Interviewer: What is the target, and where does the antibody sit?

Designer: It is a DUF2007 domain-containing protein from Coxiella. The antibody Fv starts on a helix and the loop just before it. Structures and binding changes alike are computed, with no measurement to confirm them.

Interviewer: The target sequence is: MIIIETYTDAVDAYNAKALLESNGIHCELKNHLLSGEPLEKIELSVGEKDVKLARDVLANAMGENNH

The starting antibody, numbered sequentially along each chain, is: VH: QVQLVQSGAEVKKPGSSVKVSCKASGYTLTIGLLSWVRQAPGQGLEYLGYIFLAADLINYNDKFKGRVTITADKSTSTAYMELSSLRSEDTAVYYCAREGSSYFRGPGFVWGQGTMVTVSS VL: DVVMTQSPLSLPVTLGQPASISCRSSQSLLYGGGYGYLYWFQQRPGQSPRRLIYKVSNRDSGVPDRFSGSGSGTDFTLKISRVEAEDVGVYYCMQRSLESHTFGQGTKLEIK

Predicted structure:
Amino acid sequence: MIIIETYTDAVDAYNAKALLESNGIHCELKNHLLSGEPLEKIELSVGEKDVKLARDVLANAMGENNH
Amino acid sequence: QVQLVQSGAEVKKPGSSVKVSCKASGYTLTIGLLSWVRQAPGQGLEYLGYIFLAADLINYNDKFKGRVTITADKSTSTAYMELSSLRSEDTAVYYCAREGSSYFRGPGFVWGQGTMVTVSS
Amino acid sequence: DVVMTQSPLSLPVTLGQPASISCRSSQSLLYGGGYGYLYWFQQRPGQSPRRLIYKVSNRDSGVPDRFSGSGSGTDFTLKISRVEAEDVGVYYCMQRSLESHTFGQGTKLEIK
């Protein structure tokens, strides 16, 4: 499993996971407490075979949705 | 485009229930956190609850515990909020609102047009 | 339960002058796991609200740069550097977490 993105907001993390799963990509979320920080760090990971596709799906979602 | 279209205005008697629908278009219901918020005439915004299908979470404001039920139907892209045991204080405009991801571009927060619910004694 | 307290509740302002709205939370929004974030909404007369600021200081798309948010912990501020006629309305802060959402009481901004 390769980490492809990190989040500090659980809403963003779960939305990203749902987007990847809707495109047939298996992914996992892991929470880590940052040392000395009050915020959680949430890591999104995929299998090595899916890294390219997962990054493309996330990058396409970063385009405008409000045309 | 992301749009939220709510069901029409309702007039209800005290003690009855109301169910407001919120139909989403321009995105899947499984992406985004969908909240219900009300506003009594001349008053502020008040949170009722949310449904976040991506996380399998439903949350309710404790003030309304036991009276509010939030559901969703993915096949019709429609969320519902039901408020039971209505009283005159429940007279308000009821909004659905959807938060997108701050990570993804597009509308970050979209509100429905509101549904006026009048509870007359 | 997180309580959000706004001040002032009524804010008459002269066109072109700055405006500042305060929001205070009963609990820190940036400490512990699963934090709440601070949002600002604008509601113009007769309209649904719209979000201006997310996560304390980030403007939503299409929000003029005369709007800015700042703060941390329990104390947060929305500033309008030069008030325009279209800025009339009610402004709400909101705490957002997976455990609750809480609005402030609202601040009604009016032009003198």
């Amino acid at each position: 499993m390769i980490i492809i993105e990190t989040y500090t907001d659980a809403v963003d993390a779960y939305n990203a996971k749902a987007l990847l799963e809707s495109n047939g990509i298996h992914c996992e979320l892991k929470n880590h407490l940052l040392s000395g920080e009050p915020l959680e760090k949430i890591e999104l990971s995929v299998g090595e075979k899916d890294v390219k596709l997962a990054r493309d799906v996330l990058a396409n979602a970063m385009g405008e949705n409000n045309h | 485009q992301v749009q939220l279209v709510q069901s029409g205005a309702e007039v209800k008697k005290p003690g009855s229930s109301v169910k407001v629908s919120c139909k989403a278009s321009g995105y899947t219901l499984t992406i985004g956190l969908l909240s219900w918020v009300r506003q009594a005439p001349g008053q502020g915004l008040e949170y009722l609850g949310y449904i976040f299908l991506a996380a399998d979470l439903i949350n309710y404001n404790d003030k309304f515990k036991g009276r509010v039920t939030i559901t969703a139907d993915k096949s019709t892209s429609t969320a519902y909020m039901e408020l039971s045991s209505l009283r005159s204080e429940d007279t308000a405009v009821y909004y659905c609102a959807r938060e997108g991801s701050s990570y993804f571009r597009g509308p970050g927060f979209v509100w429905g047009q509101g549904t006026m619910v009048t509870v007359s004694s | 339960d997180v309580v959000m307290t706004q001040s002032p509740l009524s804010l008459p302002v002269t066109l072109g002058q700055p405006a500042s709205i305060s929001c205070r939370s009963s609990q820190s929004l940036l400490y512990g796991g699963g934090y709440g974030y601070l949002y600002w909404f604008q509601q113009r007369p007769g309209q649904s609200p719209r979000r201006l600021i997310y996560k304390v200081s980030n403007r939503d798309s299409g929000v003029p740069d005369r709007f800015s948010g700042s703060g941390s912990g329990t104390d947060f501020t929305l500033k309008i550097s030069r008030v325009e006629a279209e800025d009339v309305g009610v402004y709400y802060c909101m705490q957002r977490s997976l455990e609750s959402h809480t609005f402030g009481q609202g601040t009604k901004l009016e032009i003198k």

Heavy-chain Ile31 touches target Asn15 and Leu19, while heavy-chain Arg105 and light-chain Tyr37 hydrogen-bond to the target backbone at Met62 and Thr8, respectively. After heavy-chain Ile31Trp and Arg105Tyr with light-chain Tyr37Arg, does binding go down?

Designer: No, predicted binding stays about level, so the baseline, our best design so far, stands. The tryptophan reaches target Ala18, the new arginine keeps the Thr8 bond, and the new tyrosine makes no lasting contact. Gains and losses may cancel.

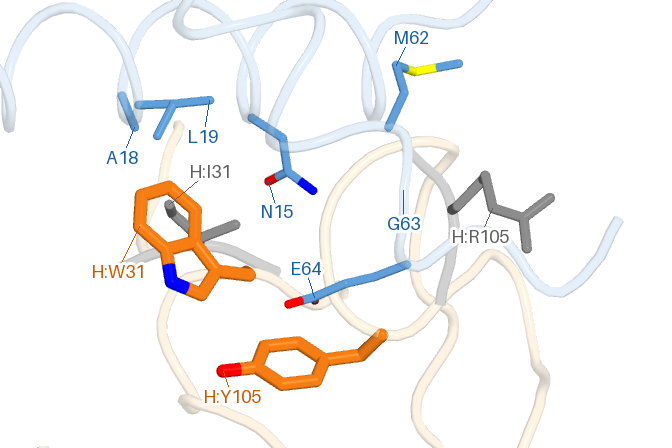
Heavy-chain Ile31Trp and Arg105Tyr, old side chains gray and new orange, with target residues including Asn15, Ala18 and Met62 in blue. The close-ups each come from a single predicted structure, whose polar contacts are dashed; some don't hold up in repeat predictions, and the text doesn't count them.

Interviewer: Consider light-chain Gly34Glu, where glycine grazes target Glu40. Does it raise, lower or preserve binding?

Designer: It roughly preserves predicted binding and is not kept. The glutamate finds no steady partner.

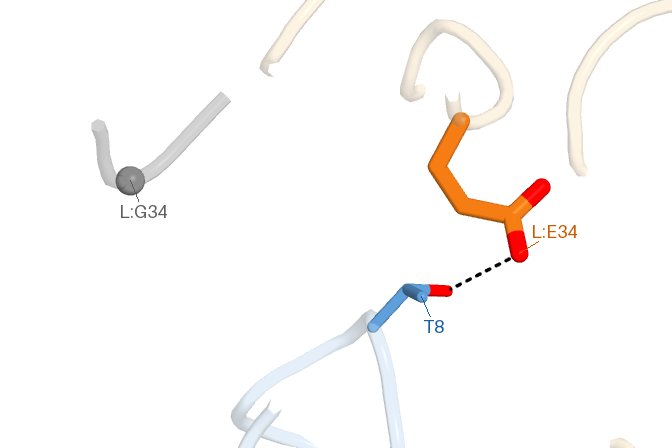
Light-chain Gly34Glu, overlaid near target Thr8.

Interviewer: Heavy-chain Tyr103 lies against target Glu5 and Tyr7. Is the Tyr103Ser variant worse than the baseline?

Designer: No, it is predicted to bind better and becomes the baseline. Serine only brushes target Tyr7, Asp12 and Met62, so the contacts don't explain the gain.

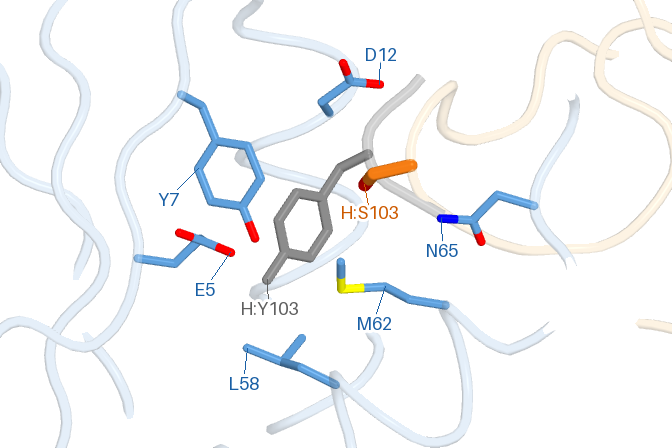
Heavy-chain Tyr103Ser with target Glu5, Tyr7, Asp12 and Met62.

Interviewer: Heavy-chain Gly108 has no stable target contact. Would Gly108Ser hurt the grip?

Designer: No, binding is expected to hold steady, and glycine stays. Serine has no partner either. Heavy-chain Ser101 and Ser102 lose hydrogen bonds to target Asp12, perhaps offset by new packing elsewhere.

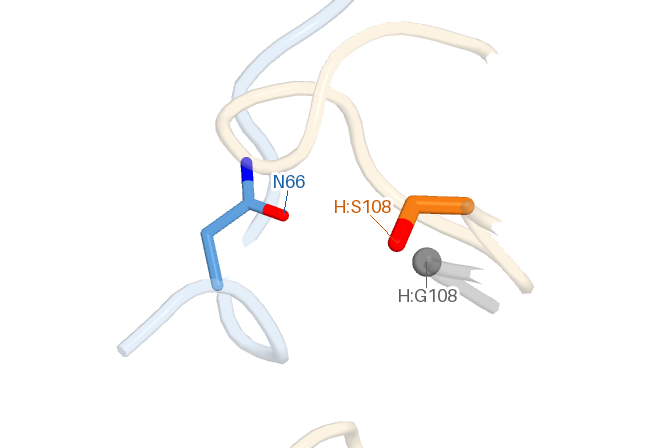
Heavy-chain Gly108Ser with target Asn66.

Interviewer: Heavy-chain Phe52 rests on target Val11, Tyr14 and Asn15. After Phe52Ile, does binding go down?

Designer: Yes, predicted binding falls sharply, and no reliable pose emerges. A branched side chain probably cannot replace the flat ring against this helix.

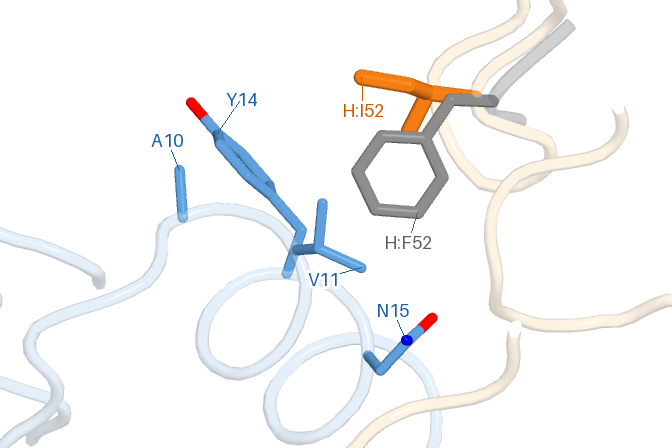
Heavy-chain Phe52Ile laid onto the earlier pose, with target Val11, Tyr14 and Asn15.

Interviewer: Consider heavy-chain Ser103Arg and Arg105Gly with light-chain Tyr37Phe. The serine skims the target, the arginine shares a backbone hydrogen bond with target Ala61, and the tyrosine bonds to target Thr8. Which way does binding move?

Designer: Down, in the prediction. The new arginine meets target Met62, but glycine loses contact, and phenylalanine, lacking a hydroxyl, keeps only the packing on target Asp9. No single change can be blamed.

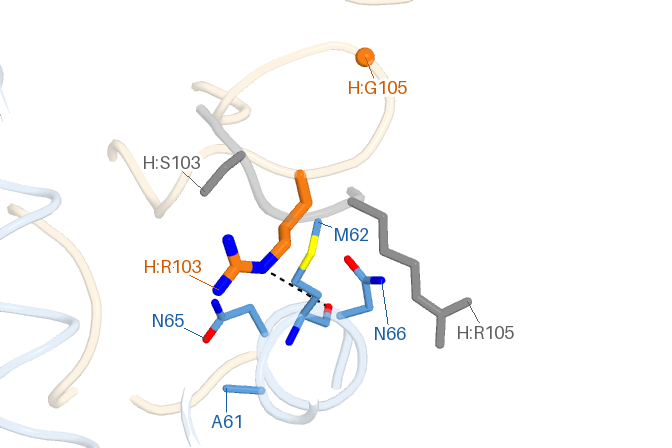
Heavy-chain Ser103Arg and Arg105Gly, overlaid near target Ala61 and Met62.

Interviewer: Heavy-chain Gly26 makes no lasting target contact. Is the Gly26Ser variant worse than the baseline?

Designer: Yes, it is predicted to be worse. Serine gains no partner, and the pose shifts, costing hydrogen bonds to target Asp12 and packing on Asn15. The effect seems indirect.

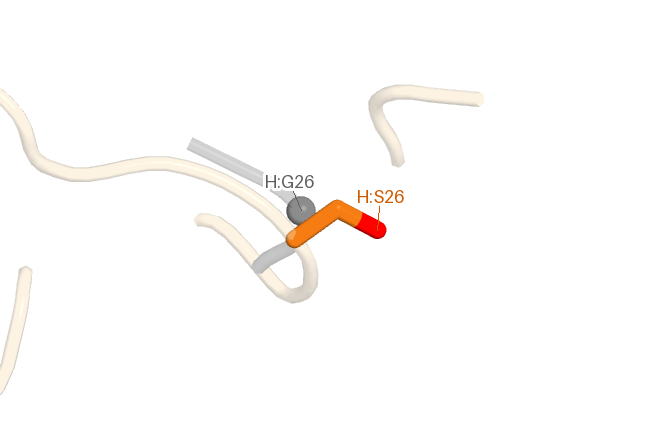
Heavy-chain Gly26Ser, with no target residue close enough to draw.

Interviewer: Would heavy-chain Phe52Leu, replacing the ring on target Val11, Tyr14 and Asn15, hurt the grip?

Designer: Yes, it greatly weakens modelled binding. Leucine hardly reaches those residues, suggesting that hydrophobicity without the ring's breadth is insufficient.

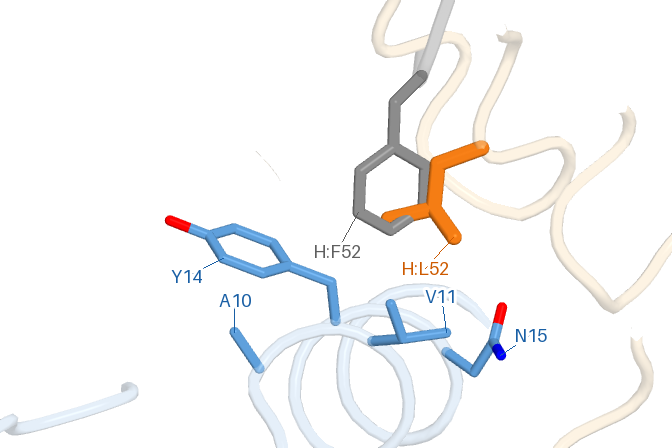
Heavy-chain Phe52Leu with target Val11, Tyr14 and Asn15.

Interviewer: Heavy-chain Ala54 touches target Tyr14, heavy-chain Ser101 hydrogen-bonds to target Asp12, and heavy-chain Phe109 has no steady contact. After Ala54Pro, Ser101Ala and Phe109Tyr, does binding go down?

Designer: No, predicted binding goes up instead, and all three carry forward. Proline spans target Tyr14 and Ala18, alanine meets target Asn15, and tyrosine stays unengaged. Snugger packing on the helix may help, though no change is isolated.

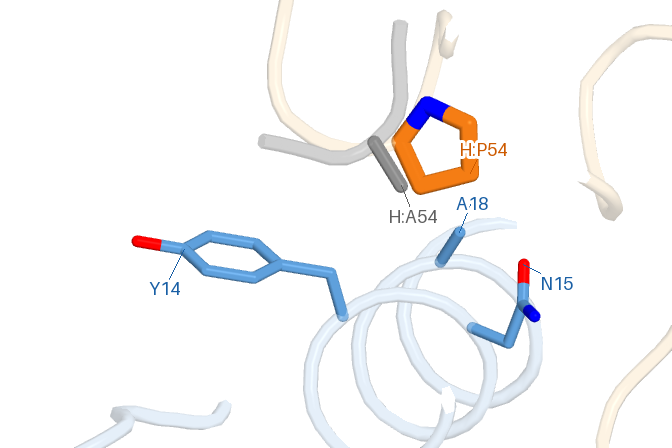
Heavy-chain Ala54Pro with target Tyr14, Asn15 and Ala18.

Interviewer: Consider heavy-chain Pro54Ala and Ser103Tyr with light-chain Gly32Ser. Proline covers target Tyr14 and Ala18, serine now touches target Met62, and glycine grazes the target around Pro38. Is binding raised, lowered or preserved?

Designer: Lowered, as modelled. Alanine gives up target Ala18, and the light-chain serine makes no firm contact. Tyrosine adds packing and hydrogen bonds to the target backbone at Asp12 and Ala16, so extra contacts need not mean a better design.

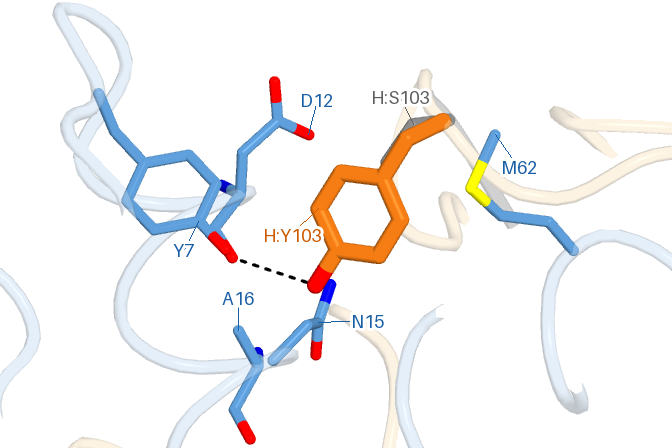
Heavy-chain Ser103Tyr with target Tyr7, Asp12, Ala16 and Met62.

Interviewer: Light-chain Arg96 forms a salt bridge with target Asp9 and leans on Val11. Is the Arg96Ser variant worse than the baseline?

Designer: Yes, it is predicted to be far worse, with no trustworthy pose. Serine has neither the charge nor the reach for that bridge, which likely matters.

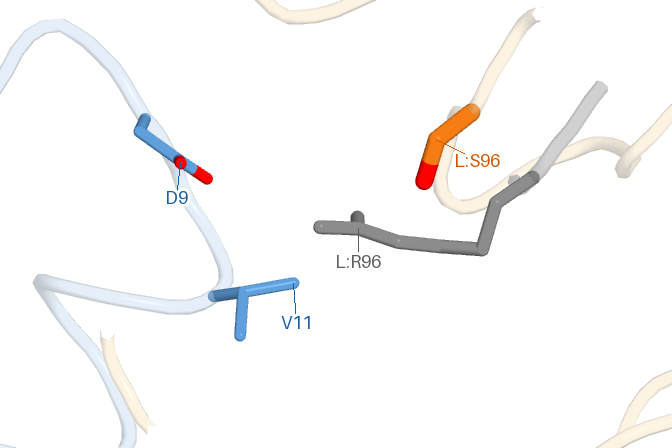
Light-chain Arg96Ser with target Asp9 and Val11.

Interviewer: Heavy-chain Gly26 still lacks a target partner. Would Gly26Ser hurt the present baseline's grip?

Designer: No, it improves predicted binding and is kept. The pose shifts, and heavy-chain Ser26 and Thr28 pair their backbones with target Asn66 and Glu64, respectively, in the C-terminal tail. Since this change lost earlier, its benefit apparently depends on the intervening changes at heavy-chain 54, 101 and 109.

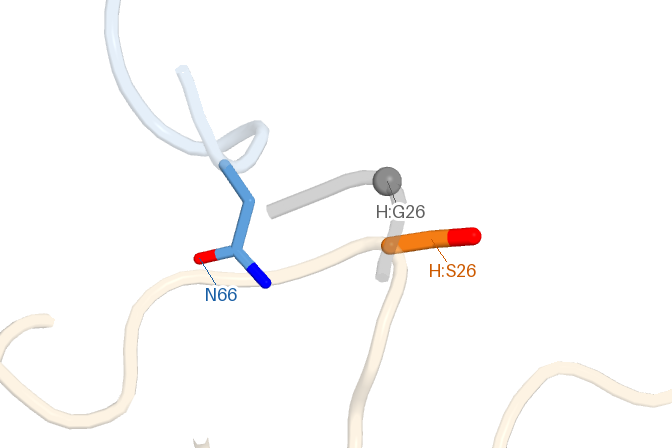
Heavy-chain Gly26Ser with target Asn66.

Interviewer: After light-chain Arg96Leu, replacing the arginine on target Asp9 and Val11, does binding go down?

Designer: Yes, computed binding drops steeply, leaving no dependable pose. Leucine could offer packing but no charge, again pointing to the salt bridge.

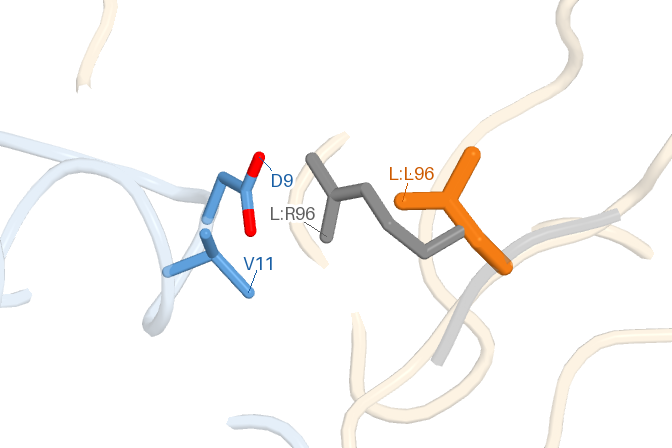
Light-chain Arg96Leu laid onto the earlier pose, with target Asp9 and Val11.

Interviewer: Consider heavy-chain Pro54Tyr, Arg98His and Ser103Asp. Proline sits on target Tyr14 and Ala18, arginine forms a salt bridge with target Glu64, and serine now touches target Asn60. What happens to binding?

Designer: It is predicted to fall greatly, and the pose is too uncertain to read. Crowding at the helix, a lost bridge or added negative charge near an acidic target could each contribute.

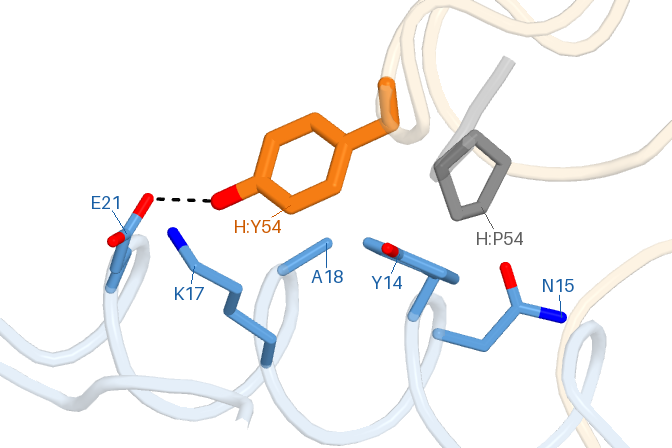
Heavy-chain Pro54Tyr with target Tyr14, Lys17 and Ala18.

Interviewer: Heavy-chain Tyr27 and Thr28 hold target Glu64 and Asn66, and heavy-chain Arg98 bridges to that glutamate. Is the variant with Tyr27Arg, Thr28Val and Arg98His worse than the baseline?

Designer: Yes, its predicted binding is worse. The pose shifts and all three positions let go, suggesting that together they help secure the tail.

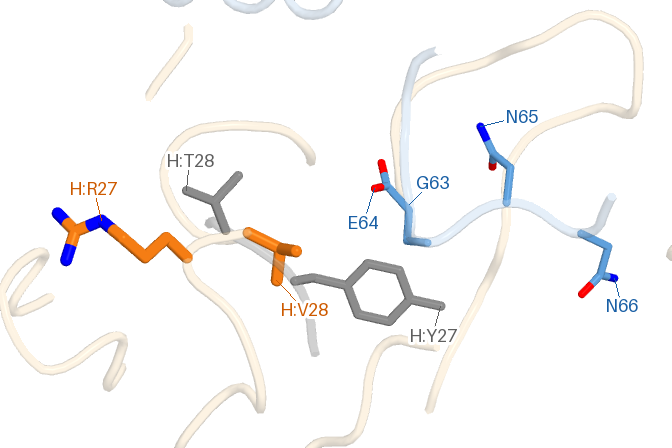
Heavy-chain Tyr27Arg and Thr28Val with target Glu64 and Asn66.

Interviewer: Light-chain Gly32 lightly brushes target Thr8 and Glu40. Would Gly32Ile hurt the grip?

Designer: No, modelled binding holds about steady, and the baseline stays. Isoleucine finds nothing to settle against.

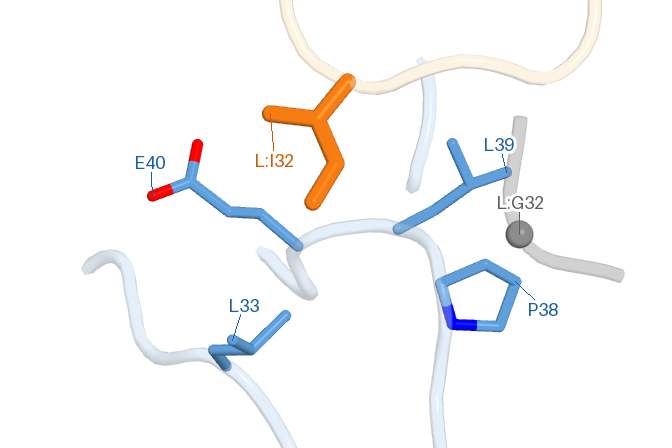
Light-chain Gly32Ile, overlaid near target Pro38, Leu39 and Glu40.

Interviewer: Heavy-chain Ser26 bonds to target Asn66, heavy-chain Pro54 covers target Tyr14 and Ala18, and light-chain Tyr37 holds target Thr8 and Asp9. After Ser26Gly, Pro54Ala and Tyr37Leu, does binding go down?

Designer: Yes, predicted binding declines. Glycine and leucine disengage, alanine keeps only target Tyr14, and heavy-chain Tyr27 and Thr28 lose target Glu64. Any of these losses could matter.

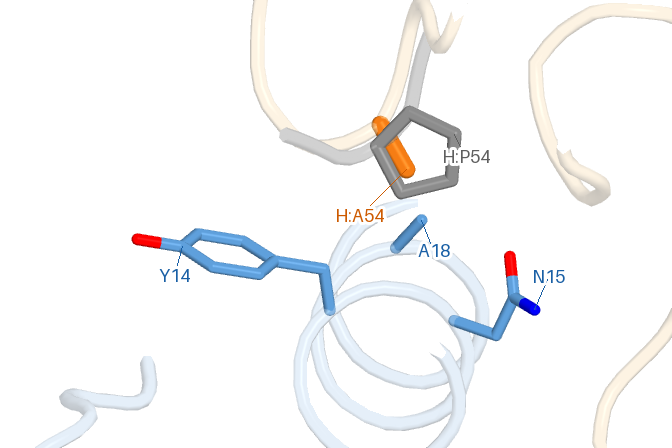
Heavy-chain Pro54Ala with target Tyr14, Asn15 and Ala18.

Interviewer: Which design comes out best?

Designer: The one carrying heavy-chain Gly26Ser, Ala54Pro, Ser101Ala, Tyr103Ser and Phe109Tyr. It is predicted to bind far better than the start, with a confidently modelled interface.

Its sequence is: VH: QVQLVQSGAEVKKPGSSVKVSCKASSYTLTIGLLSWVRQAPGQGLEYLGYIFLPADLINYNDKFKGRVTITADKSTSTAYMELSSLRSEDTAVYYCAREGASSFRGPGYVWGQGTMVTVSS VL: DVVMTQSPLSLPVTLGQPASISCRSSQSLLYGGGYGYLYWFQQRPGQSPRRLIYKVSNRDSGVPDRFSGSGSGTDFTLKISRVEAEDVGVYYCMQRSLESHTFGQGTKLEIK

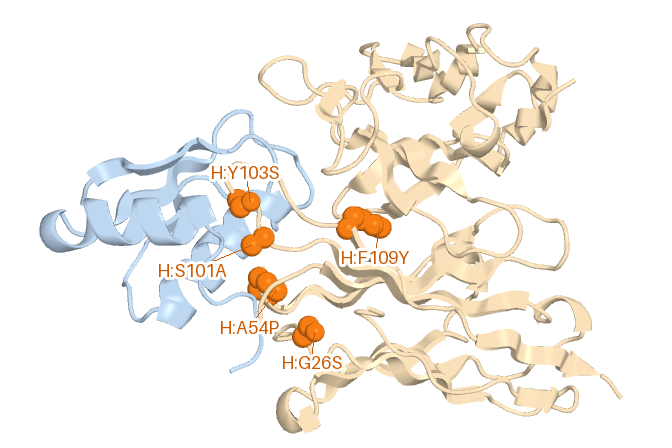
The final complex, target pale blue and antibody pale orange, with side chains that differ from the start as orange spheres.

Interviewer: What does this target want from a binder?

Designer: The predictions favor an aromatic ring at heavy-chain 52 against target Val11, Tyr14 and Asn15, with a compact neighbor such as heavy-chain Pro54. They favor positive charge facing the acidic residues: light-chain Arg96 at target Asp9, light-chain Lys55 at target Asp9 and Asp12, and heavy-chain Arg98 at target Glu64, although only Arg96 is changed alone.

They also prefer serine to tyrosine at heavy-chain 103 and, where the surrounding loops allow, serine at heavy-chain 26, with backbone hydrogen bonds to the target's tail. Above all, they argue against trading the heavy-chain Phe52 ring for an aliphatic side chain or removing the charge of light-chain Arg96.